The target is a DUF1292 domain-containing protein from Peptoniphilaceae.

Target sequence: MQRQLFYDEDGNAVEFIVKAKFSINEIDYVAMVPVDDIEPLVYILKIDLDDNGNEILLGIDDDELEEAIEVYEELIKDKLQ

Starting antibody Fv, numbered sequentially along each chain: VH: EVQLVESGGGLVQPGRSLRLSCAASGFTFSDYRMNWVRQAPGKGLEWVSGIFKDGTGTSYADSVQGRFTISRDNGKNSLYLQMNSLRAEDTALYFCAKKEFVILNTGGLDVWGQGTMVTVSS VL: QSELTQPRSVSGSPGQSVTISCTGSSSFNPLFLIFHWYQQHPGKAPKLLISGNNNRQSGVPDRFSGSKSGNTASLTISGLQAEDEADYYCQSRNYKKKARVFGTGTDVTVL

Folding the sequences together gives this model.
Amino acid sequence: MQRQLFYDEDGNAVEFIVKAKFSINEIDYVAMVPVDDIEPLVYILKIDLDDNGNEILLGIDDDELEEAIEVYEELIKDKLQ
Amino acid sequence: EVQLVESGGGLVQPGRSLRLSCAASGFTFSDYRMNWVRQAPGKGLEWVSGIFKDGTGTSYADSVQGRFTISRDNGKNSLYLQMNSLRAEDTALYFCAKKEFVILNTGGLDVWGQGTMVTVSS
Amino acid sequence: QSELTQPRSVSGSPGQSVTISCTGSSSFNPLFLIFHWYQQHPGKAPKLLISGNNNRQSGVPDRFSGSKSGNTASLTISGLQAEDEADYYCQSRNYKKKARVFGTGTDVTVL
Repeated sequence: MQRQLFYDEDGNAVEFIVKAKFSINEIDYVAMVPVDDIEPLVYILKIDLDDNGNEILLGIDDDELEEAIEVYEELIKDKLQ
Repeated sequence: EVQLVESGGGLVQPGRSLRLSCAASGFTFSDYRMNWVRQAPGKGLEWVSGIFKDGTGTSYADSVQGRFTISRDNGKNSLYLQMNSLRAEDTALYFCAKKEFVILNTGGLDVWGQGTMVTVSS
Repeated sequence: QSELTQPRSVSGSPGQSVTISCTGSSSFNPLFLIFHWYQQHPGKAPKLLISGNNNRQSGVPDRFSGSKSGNTASLTISGLQAEDEADYYCQSRNYKKKARVFGTGTDVTVL
């Protein structure tokens, strides 16, 4: 179970569990849910590399999100069956 | 300083056409998805149409699909709505609205114009 | 039939709390369902109050709070004040229809 840490606008730490990683046209994405959230919301971000070769997460816009949700739903559907 | 100003509203007869414009200033227009939202007199808000930041993707409410066309000119910081085959039920105040960008994709419509009134009546 | 249903009106006395619900139809996937809340005073453009279910916009008083459970979002106004009398709309996206959807709207009256 991989965990990922984010900070909100007020500086509060928010921890996420990685649910899936997948690629669309050679662009890598991660789907995450907040830790300890009774009603989980899935967030999808783009994976990229910084100048030192470390993985970083970037926001995606609405057009990327629409496509990424379809791919994620297909992945989860296959795992649940 | 961030502003959206709609124009082009007016009184038109059913079946006619009208083109709305929205002038944007105070932000980098080409970085943001844009939307049209309308409100009939005394009624609630109805999303009408949205457009991707580069203009390549568009979406429409079922009530206007096939009659309305959203477009943008990023060189002129302008958003447009071409409204064809107008009906009485299209009578509304039409707002231009900017979507905020948030890394976790949790953004709403953060900047609105004051609207331009379209009245479709015989 | 609206995809996002709100009560037509709610009312409260100054200092009381009111809660406005917004319920999505079965067409929404709860895992990607994010609600935004807008306040609209008469004759004015809507104002974004809360984005991303619970994120208060800059300049919005902390008496406004948002939450979500499954297909239902709630906007709570604690310590109701006269200026809170307005219409309130929830809004979400239906990713399968590629559409933004506003709720039916709620008229808040301060008694």

All structures and binding changes described here are computed, not measured.

The first trial makes heavy p.Phe101Leu in CDR-H3, where the phenylalanine lies against target Gly59, Ile60 and Asp61. Were the binder to take on this mutation, the predicted result would be a loss of binding. The variant cannot be placed reliably, but leucine may cover this loop less well than a flat ring. The starting design remains the reference, the best design so far.

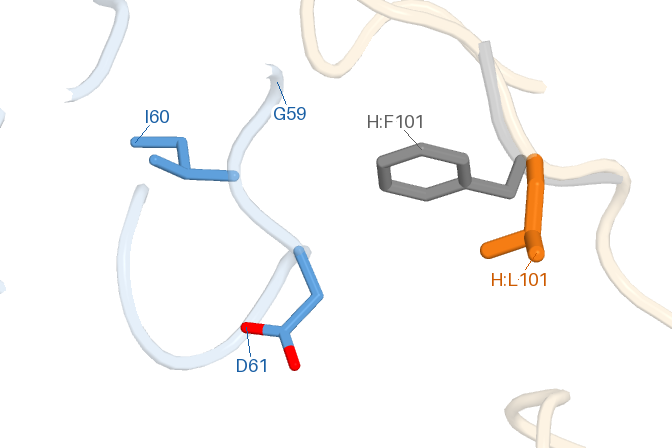
Heavy p.Phe101Leu is overlaid on the reference pose, with the old side chain gray, the new one orange, and target Gly59, Ile60 and Asp61 blue. Throughout, dashed lines are the polar contacts of just the one model drawn; the text follows the consensus of the predictions, so the two can differ.

Light p.Phe32Leu alters a CDR-L1 ring nestled among target Val42, Ile44, Ile69 and Tyr72. Compared with the reference, it produces looser predicted binding and is set aside. No dependable structure emerges; leucine is probably too small to span this hydrophobic patch.

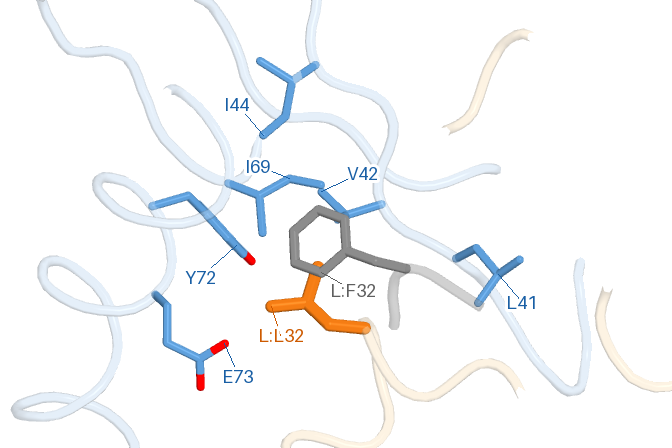
Light p.Phe32Leu is shown with target Val42, Ile44, Ile69 and Tyr72.

Heavy p.Asn105Asp puts a charge on a CDR-H3 residue that grazes target Ile60 and Leu65. The variant's predicted affinity decreases, and asparagine stays. Its geometry is uncertain, though repulsion from nearby target Asp61 and Asp62 is plausible.

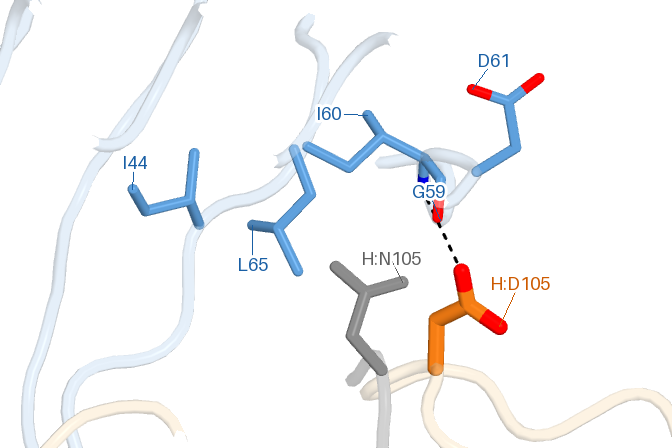
Heavy p.Asn105Asp is shown with target Ile60, Asp61 and Leu65.

In heavy p.Ile103Ser + light p.Asn29Tyr, the outgoing isoleucine brushes target Phe6, Leu45 and Gly59, while the asparagine hydrogen-bonds to target Glu73. This two-chain change weakens modelled binding and is dropped. Lost hydrophobic surface or a lost hydrogen bond could be responsible, but the pose is unresolved and the effects cannot be separated.

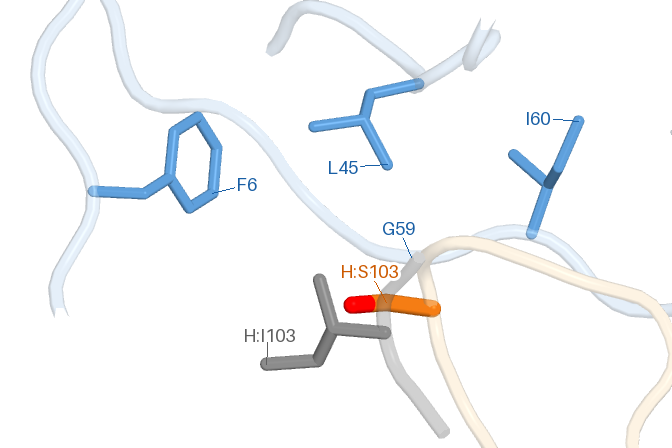
Heavy p.Ile103Ser is overlaid on the reference pose near target Phe6, Leu45 and Gly59.

Heavy p.Asn105Gly removes the side chain that skims target Ile60 and Leu65. Were the binder to adopt it, binding would be expected to improve, and the variant becomes the reference. Glycine makes only faint contact with target Tyr43 and Leu65, but heavy Thr106 gains a hydrogen bond to target Asp62. Shedding a poorly engaged amide may let the loop settle more favorably.

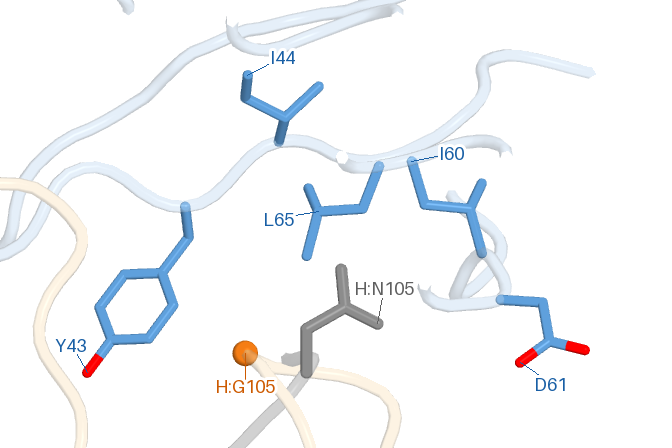
Heavy p.Asn105Gly is shown with target Tyr43, Ile60 and Leu65.

Light p.Phe32Trp enlarges the ring facing target Val42, Ile44, Ile69 and Tyr72. Set against the reference, it produces roughly equivalent predicted binding and is not kept. Tryptophan preserves those contacts and hydrogen-bonds to target Glu73, while heavy Arg33 regains a salt bridge to target Asp62 seen in the starting design. The patch apparently accepts either aromatic residue, with no evident profit from the added bonds.

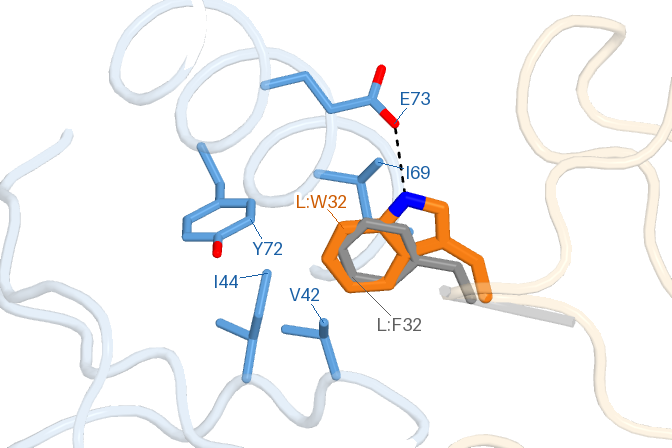
Light p.Phe32Trp is shown with target Val42, Ile44, Ile69, Tyr72 and Glu73.

Heavy p.Phe52Asn replaces a CDR-H2 ring resting on target Asp63. The variant's computed affinity increases, and the mutation is carried forward. Asparagine hydrogen-bonds to Asp63, and the bridge from heavy Arg33 to target Asp62 appears here too. A compact residue probably suits this acidic surface better than a bulky ring that screens a carboxylate from water.

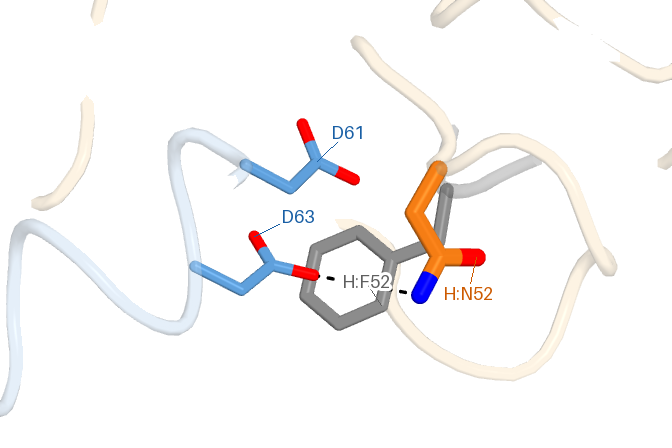
Heavy p.Phe52Asn is shown with target Asp61 and Asp63.

Heavy p.Val102Thr + p.Gly105Asn changes a valine with no lasting target contact and the glycine lying lightly against target Tyr43 and Leu65. This CDR-H3 pair strengthens predicted binding and gives the new reference. Thr102 just reaches target Glu9, to which the backbone of heavy Ile103 now hydrogen-bonds. The restored Asn105 hydrogen-bonds to the target's Ile60 backbone and Asp62, and rests on its Leu65. In exchange, heavy Phe101 leaves target Gly59, heavy Thr106 releases target Asp62, and light Arg93 loses its salt bridge to target Glu66. Since glycine is preferred while Val102 is present, threonine may help arrange the loop so that asparagine can engage, although neither mutation is isolated here.

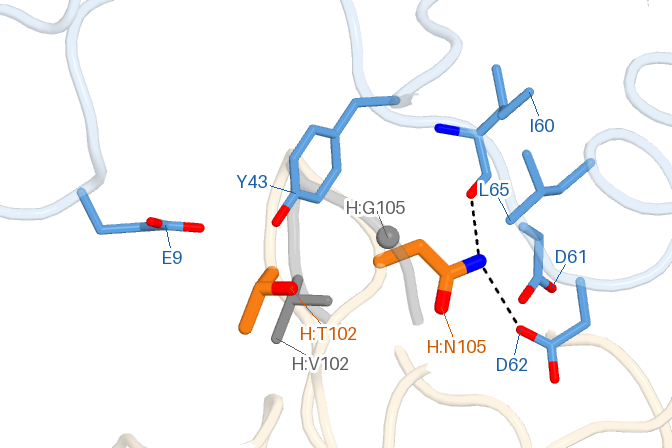
Heavy p.Val102Thr + p.Gly105Asn is shown with target Glu9, Ile60, Asp62 and Leu65.

Heavy p.Asn52Ala removes the amide bonded to target Asp63. Were the binder to carry it, predicted binding would be essentially unchanged, so asparagine stays. Alanine scarcely meets target Asp61 and Asp63, which suggests that the earlier gain here owes more to removing phenylalanine than to forming a hydrogen bond.

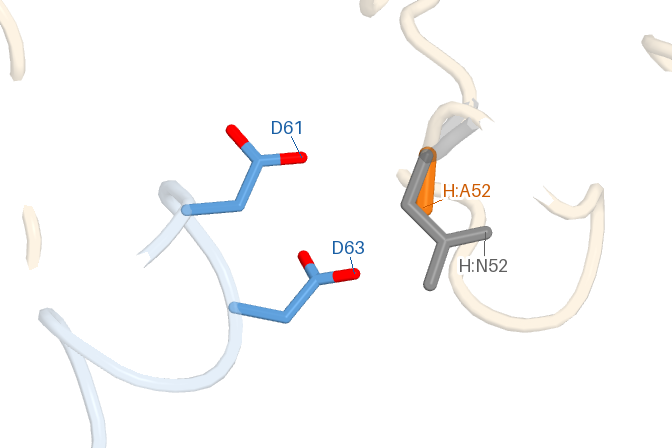
Heavy p.Asn52Ala is shown with target Asp61 and Asp63.

Heavy p.Asn105Leu replaces the amide that links to the target's Ile60 backbone and Asp62 and leans on its Leu65. Relative to the reference, it produces far looser modelled binding and is rejected. Leucine lies against target Tyr43 instead, and heavy Ile103 loses its hold on target Phe6 and Glu9. New polar contacts, including a salt bridge from heavy Lys99 to target Asp61, do not compensate. A nonpolar side chain of this size seems both to forfeit the hydrogen bonds and to displace the loop.

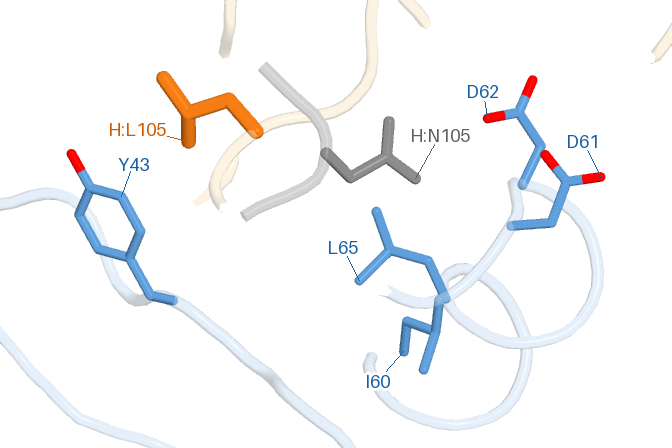
Heavy p.Asn105Leu is shown with target Tyr43, Ile60, Asp62 and Leu65.

Light p.Phe32Val + p.Arg93Lys alters the ring in the hydrophobic patch and a CDR-L3 arginine that pairs with target Asp62 and lies along target Glu66. The variant's predicted affinity falls, and the reference stands. Valine retains only target Ile69, while lysine touches Asp62 and forms its salt bridge with Glu66. Heavy Lys99 also shifts from target Asp62 to Asp61, and heavy Asn105 loses its bond to target Ile60. An underfilled patch would agree with the leucine result at light position 32, but the rearranged polar contacts may contribute.

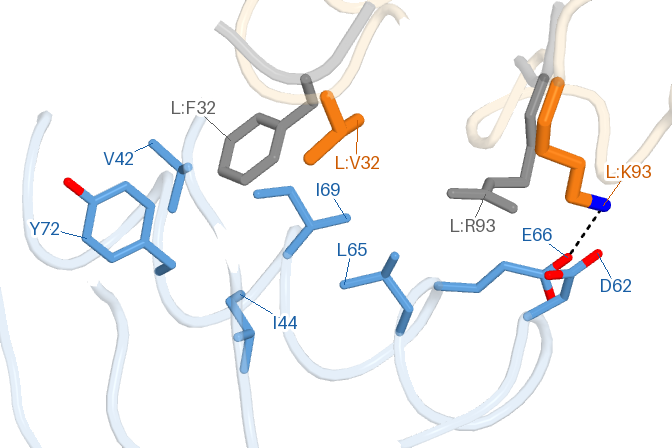
Light p.Phe32Val + p.Arg93Lys is shown with target Val42, Ile44, Asp62, Glu66, Ile69 and Tyr72.

Light p.Arg100Gln neutralizes another salt-bridge partner of target Asp62. This CDR-L3 mutation leaves computed binding about as it is and is not retained. Glutamine hydrogen-bonds to the same aspartate, which may suffice because other positive binder residues already surround it.

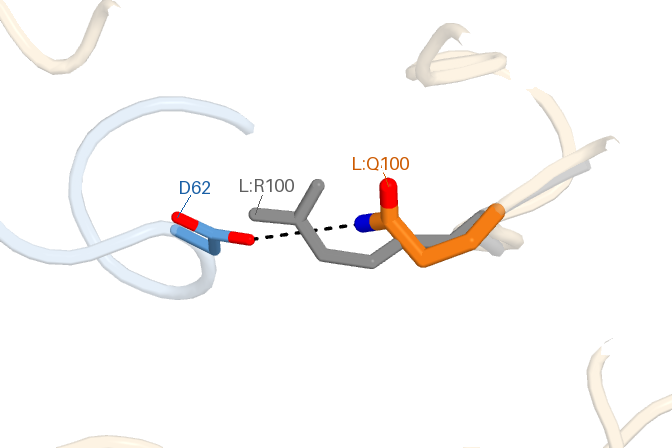
Light p.Arg100Gln is shown with target Asp62.

Light p.Asn29Lys exchanges the CDR-L1 amide bonded to target Glu73 for a long, positive side chain. Were the binder to take it on, the expected result would be a large loss of binding, so the reference holds. With no trustworthy pose, contacts cannot explain the loss. A nearby acid is evidently no guarantee that lysine will fit.

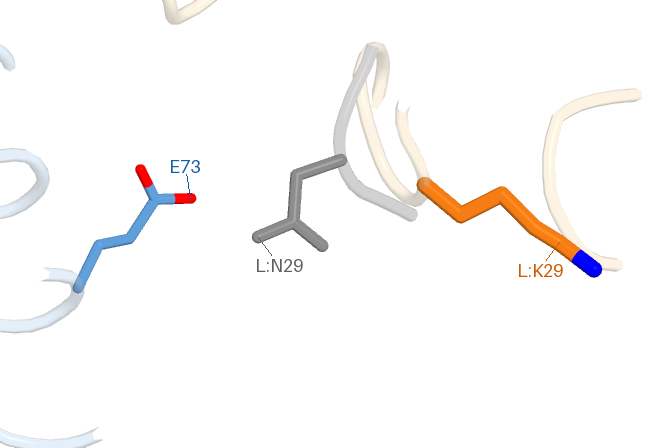
Light p.Asn29Lys is overlaid on the reference pose near target Glu73.

Heavy p.Ile103Gly strips the side chain from a residue that sits against target Phe6, Glu9 and Leu45 and bonds to Glu9 through its backbone. Compared with the reference, it produces much looser predicted binding and is discarded. Glycine only brushes target Leu45 and Gly59, although light Arg93 recovers its bridge to target Glu66. The likely cost is lost hydrophobic packing, perhaps compounded by a more mobile loop.

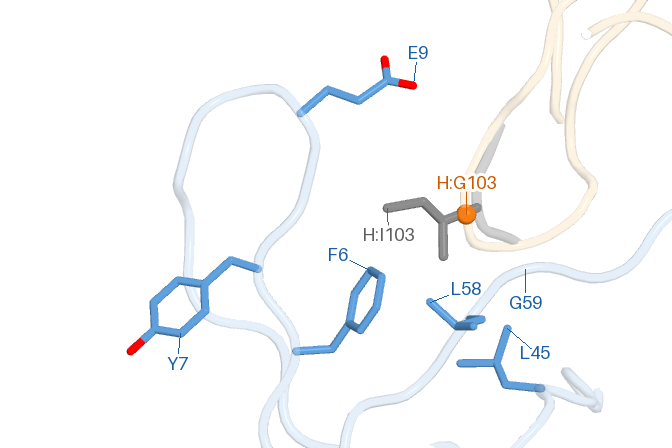
Heavy p.Ile103Gly is shown with target Phe6, Glu9, Leu45 and Gly59.

Heavy p.Ile103Val + p.Asn105His shortens that same isoleucine and replaces the amide bonded to target Ile60 and Asp62. The variant's modelled affinity decreases, and neither mutation is kept. Valine contacts target Phe6, Leu45 and Gly59 but not Glu9. Histidine hydrogen-bonds to the backbone of target Ile44 and presses against target Ile60 and Leu65. Losing the former hydrogen bonds may matter, though each mutation's share is unknown.

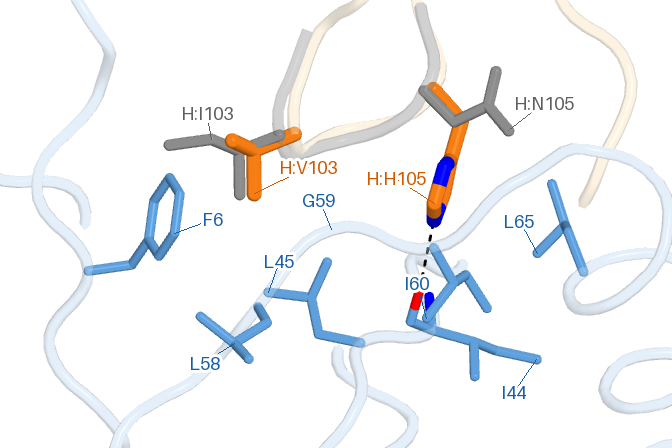
Heavy p.Ile103Val + p.Asn105His is shown with target Phe6, Ile44, Leu45, Ile60 and Leu65.

Heavy p.Asn105Gln adds a methylene to the side chain joining target Ile60 and Asp62. This conservative mutation weakens predicted binding and is passed over. Like histidine, glutamine bonds instead to the target's Ile44 backbone while touching its Ile60 and Leu65. The longer amide appears to overshoot the partners that asparagine reaches.

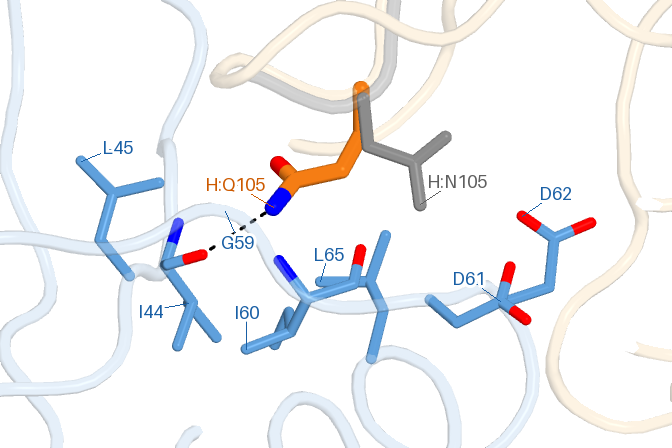
Heavy p.Asn105Gln is shown with target Ile44, Ile60, Asp62 and Leu65.

Heavy p.Asn105Met puts a flexible thioether in place of the amide held by target Ile60 and Asp62. Were the binder to adopt it, computed binding would drop sharply, so asparagine remains. Methionine turns to target Tyr43, heavy Ile103 loses target Phe6 and its hydrogen bond to target Glu9, and heavy Leu104 leaves target Leu45. As with leucine, nonpolar bulk seems to unseat neighboring residues despite contacts gained elsewhere.

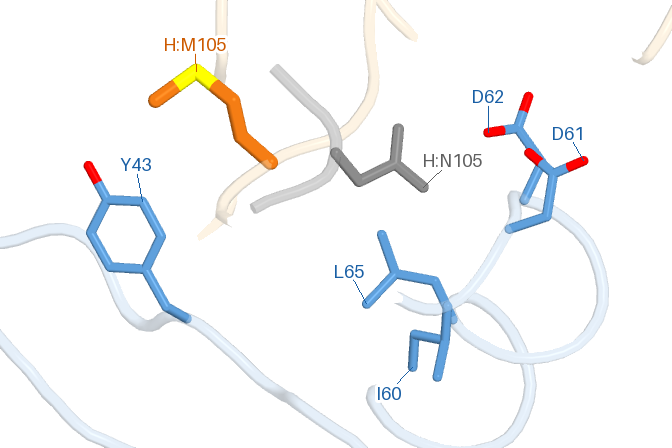
Heavy p.Asn105Met is shown with target Tyr43, Ile60, Asp62 and Leu65.

Heavy p.Thr102Phe + p.Ile103Ser changes the threonine at the edge of target Glu9 and the isoleucine covering target Phe6, Glu9 and Leu45. Against the reference, the pair produces far looser predicted binding and is dropped. The complex cannot be modelled with confidence. Loss of isoleucine's packing would fit the glycine result at heavy position 103, but the new ring may also interfere.

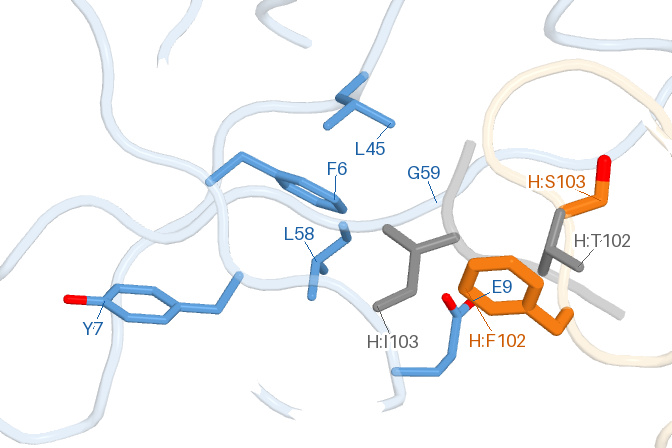
Heavy p.Thr102Phe + p.Ile103Ser is overlaid on the reference pose near target Phe6, Glu9 and Leu45.

The best design overall carries heavy p.Phe52Asn + p.Val102Thr, with heavy position 105 back at asparagine and the light chain unchanged. Its interface is confidently modelled, and its predicted binding is far better than that of the start.

Final sequence: VH: EVQLVESGGGLVQPGRSLRLSCAASGFTFSDYRMNWVRQAPGKGLEWVSGINKDGTGTSYADSVQGRFTISRDNGKNSLYLQMNSLRAEDTALYFCAKKEFTILNTGGLDVWGQGTMVTVSS VL: QSELTQPRSVSGSPGQSVTISCTGSSSFNPLFLIFHWYQQHPGKAPKLLISGNNNRQSGVPDRFSGSKSGNTASLTISGLQAEDEADYYCQSRNYKKKARVFGTGTDVTVL

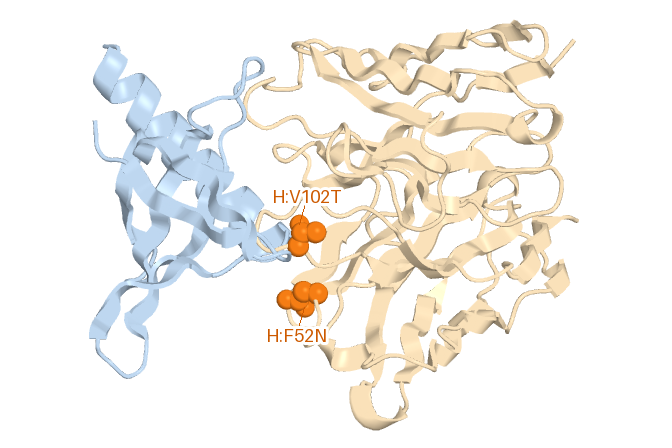
The final complex shows the target in pale blue and the binder in pale orange, with the side chains of heavy p.Phe52Asn + p.Val102Thr as orange spheres.

The predictions favor a binder that covers this target's hydrophobic patches and meets its acids with polar groups of suitable reach. Heavy Ile103 and Leu104 supply aliphatic bulk over target Phe6 and Leu45, while light position 32 calls for phenylalanine or tryptophan against target Val42, Ile44, Ile69 and Tyr72. Phenylalanine is also preferred to leucine at heavy position 101, at least in the starting design. Around target Asp62, heavy Arg33 and Lys99 and light Arg93 and Arg100 provide positive charge, although glutamine can stand in for the last. Asparagine is favored at heavy position 105 when accompanied by heavy Thr102, and at light position 29 opposite target Glu73. Heavy position 52 does well with a small residue, either asparagine or alanine.

The predictions disfavor shrinking heavy Ile103 or light Phe32, placing phenylalanine at heavy position 52 or lysine at light position 29, and giving heavy position 105 an acidic, longer or bulky nonpolar side chain.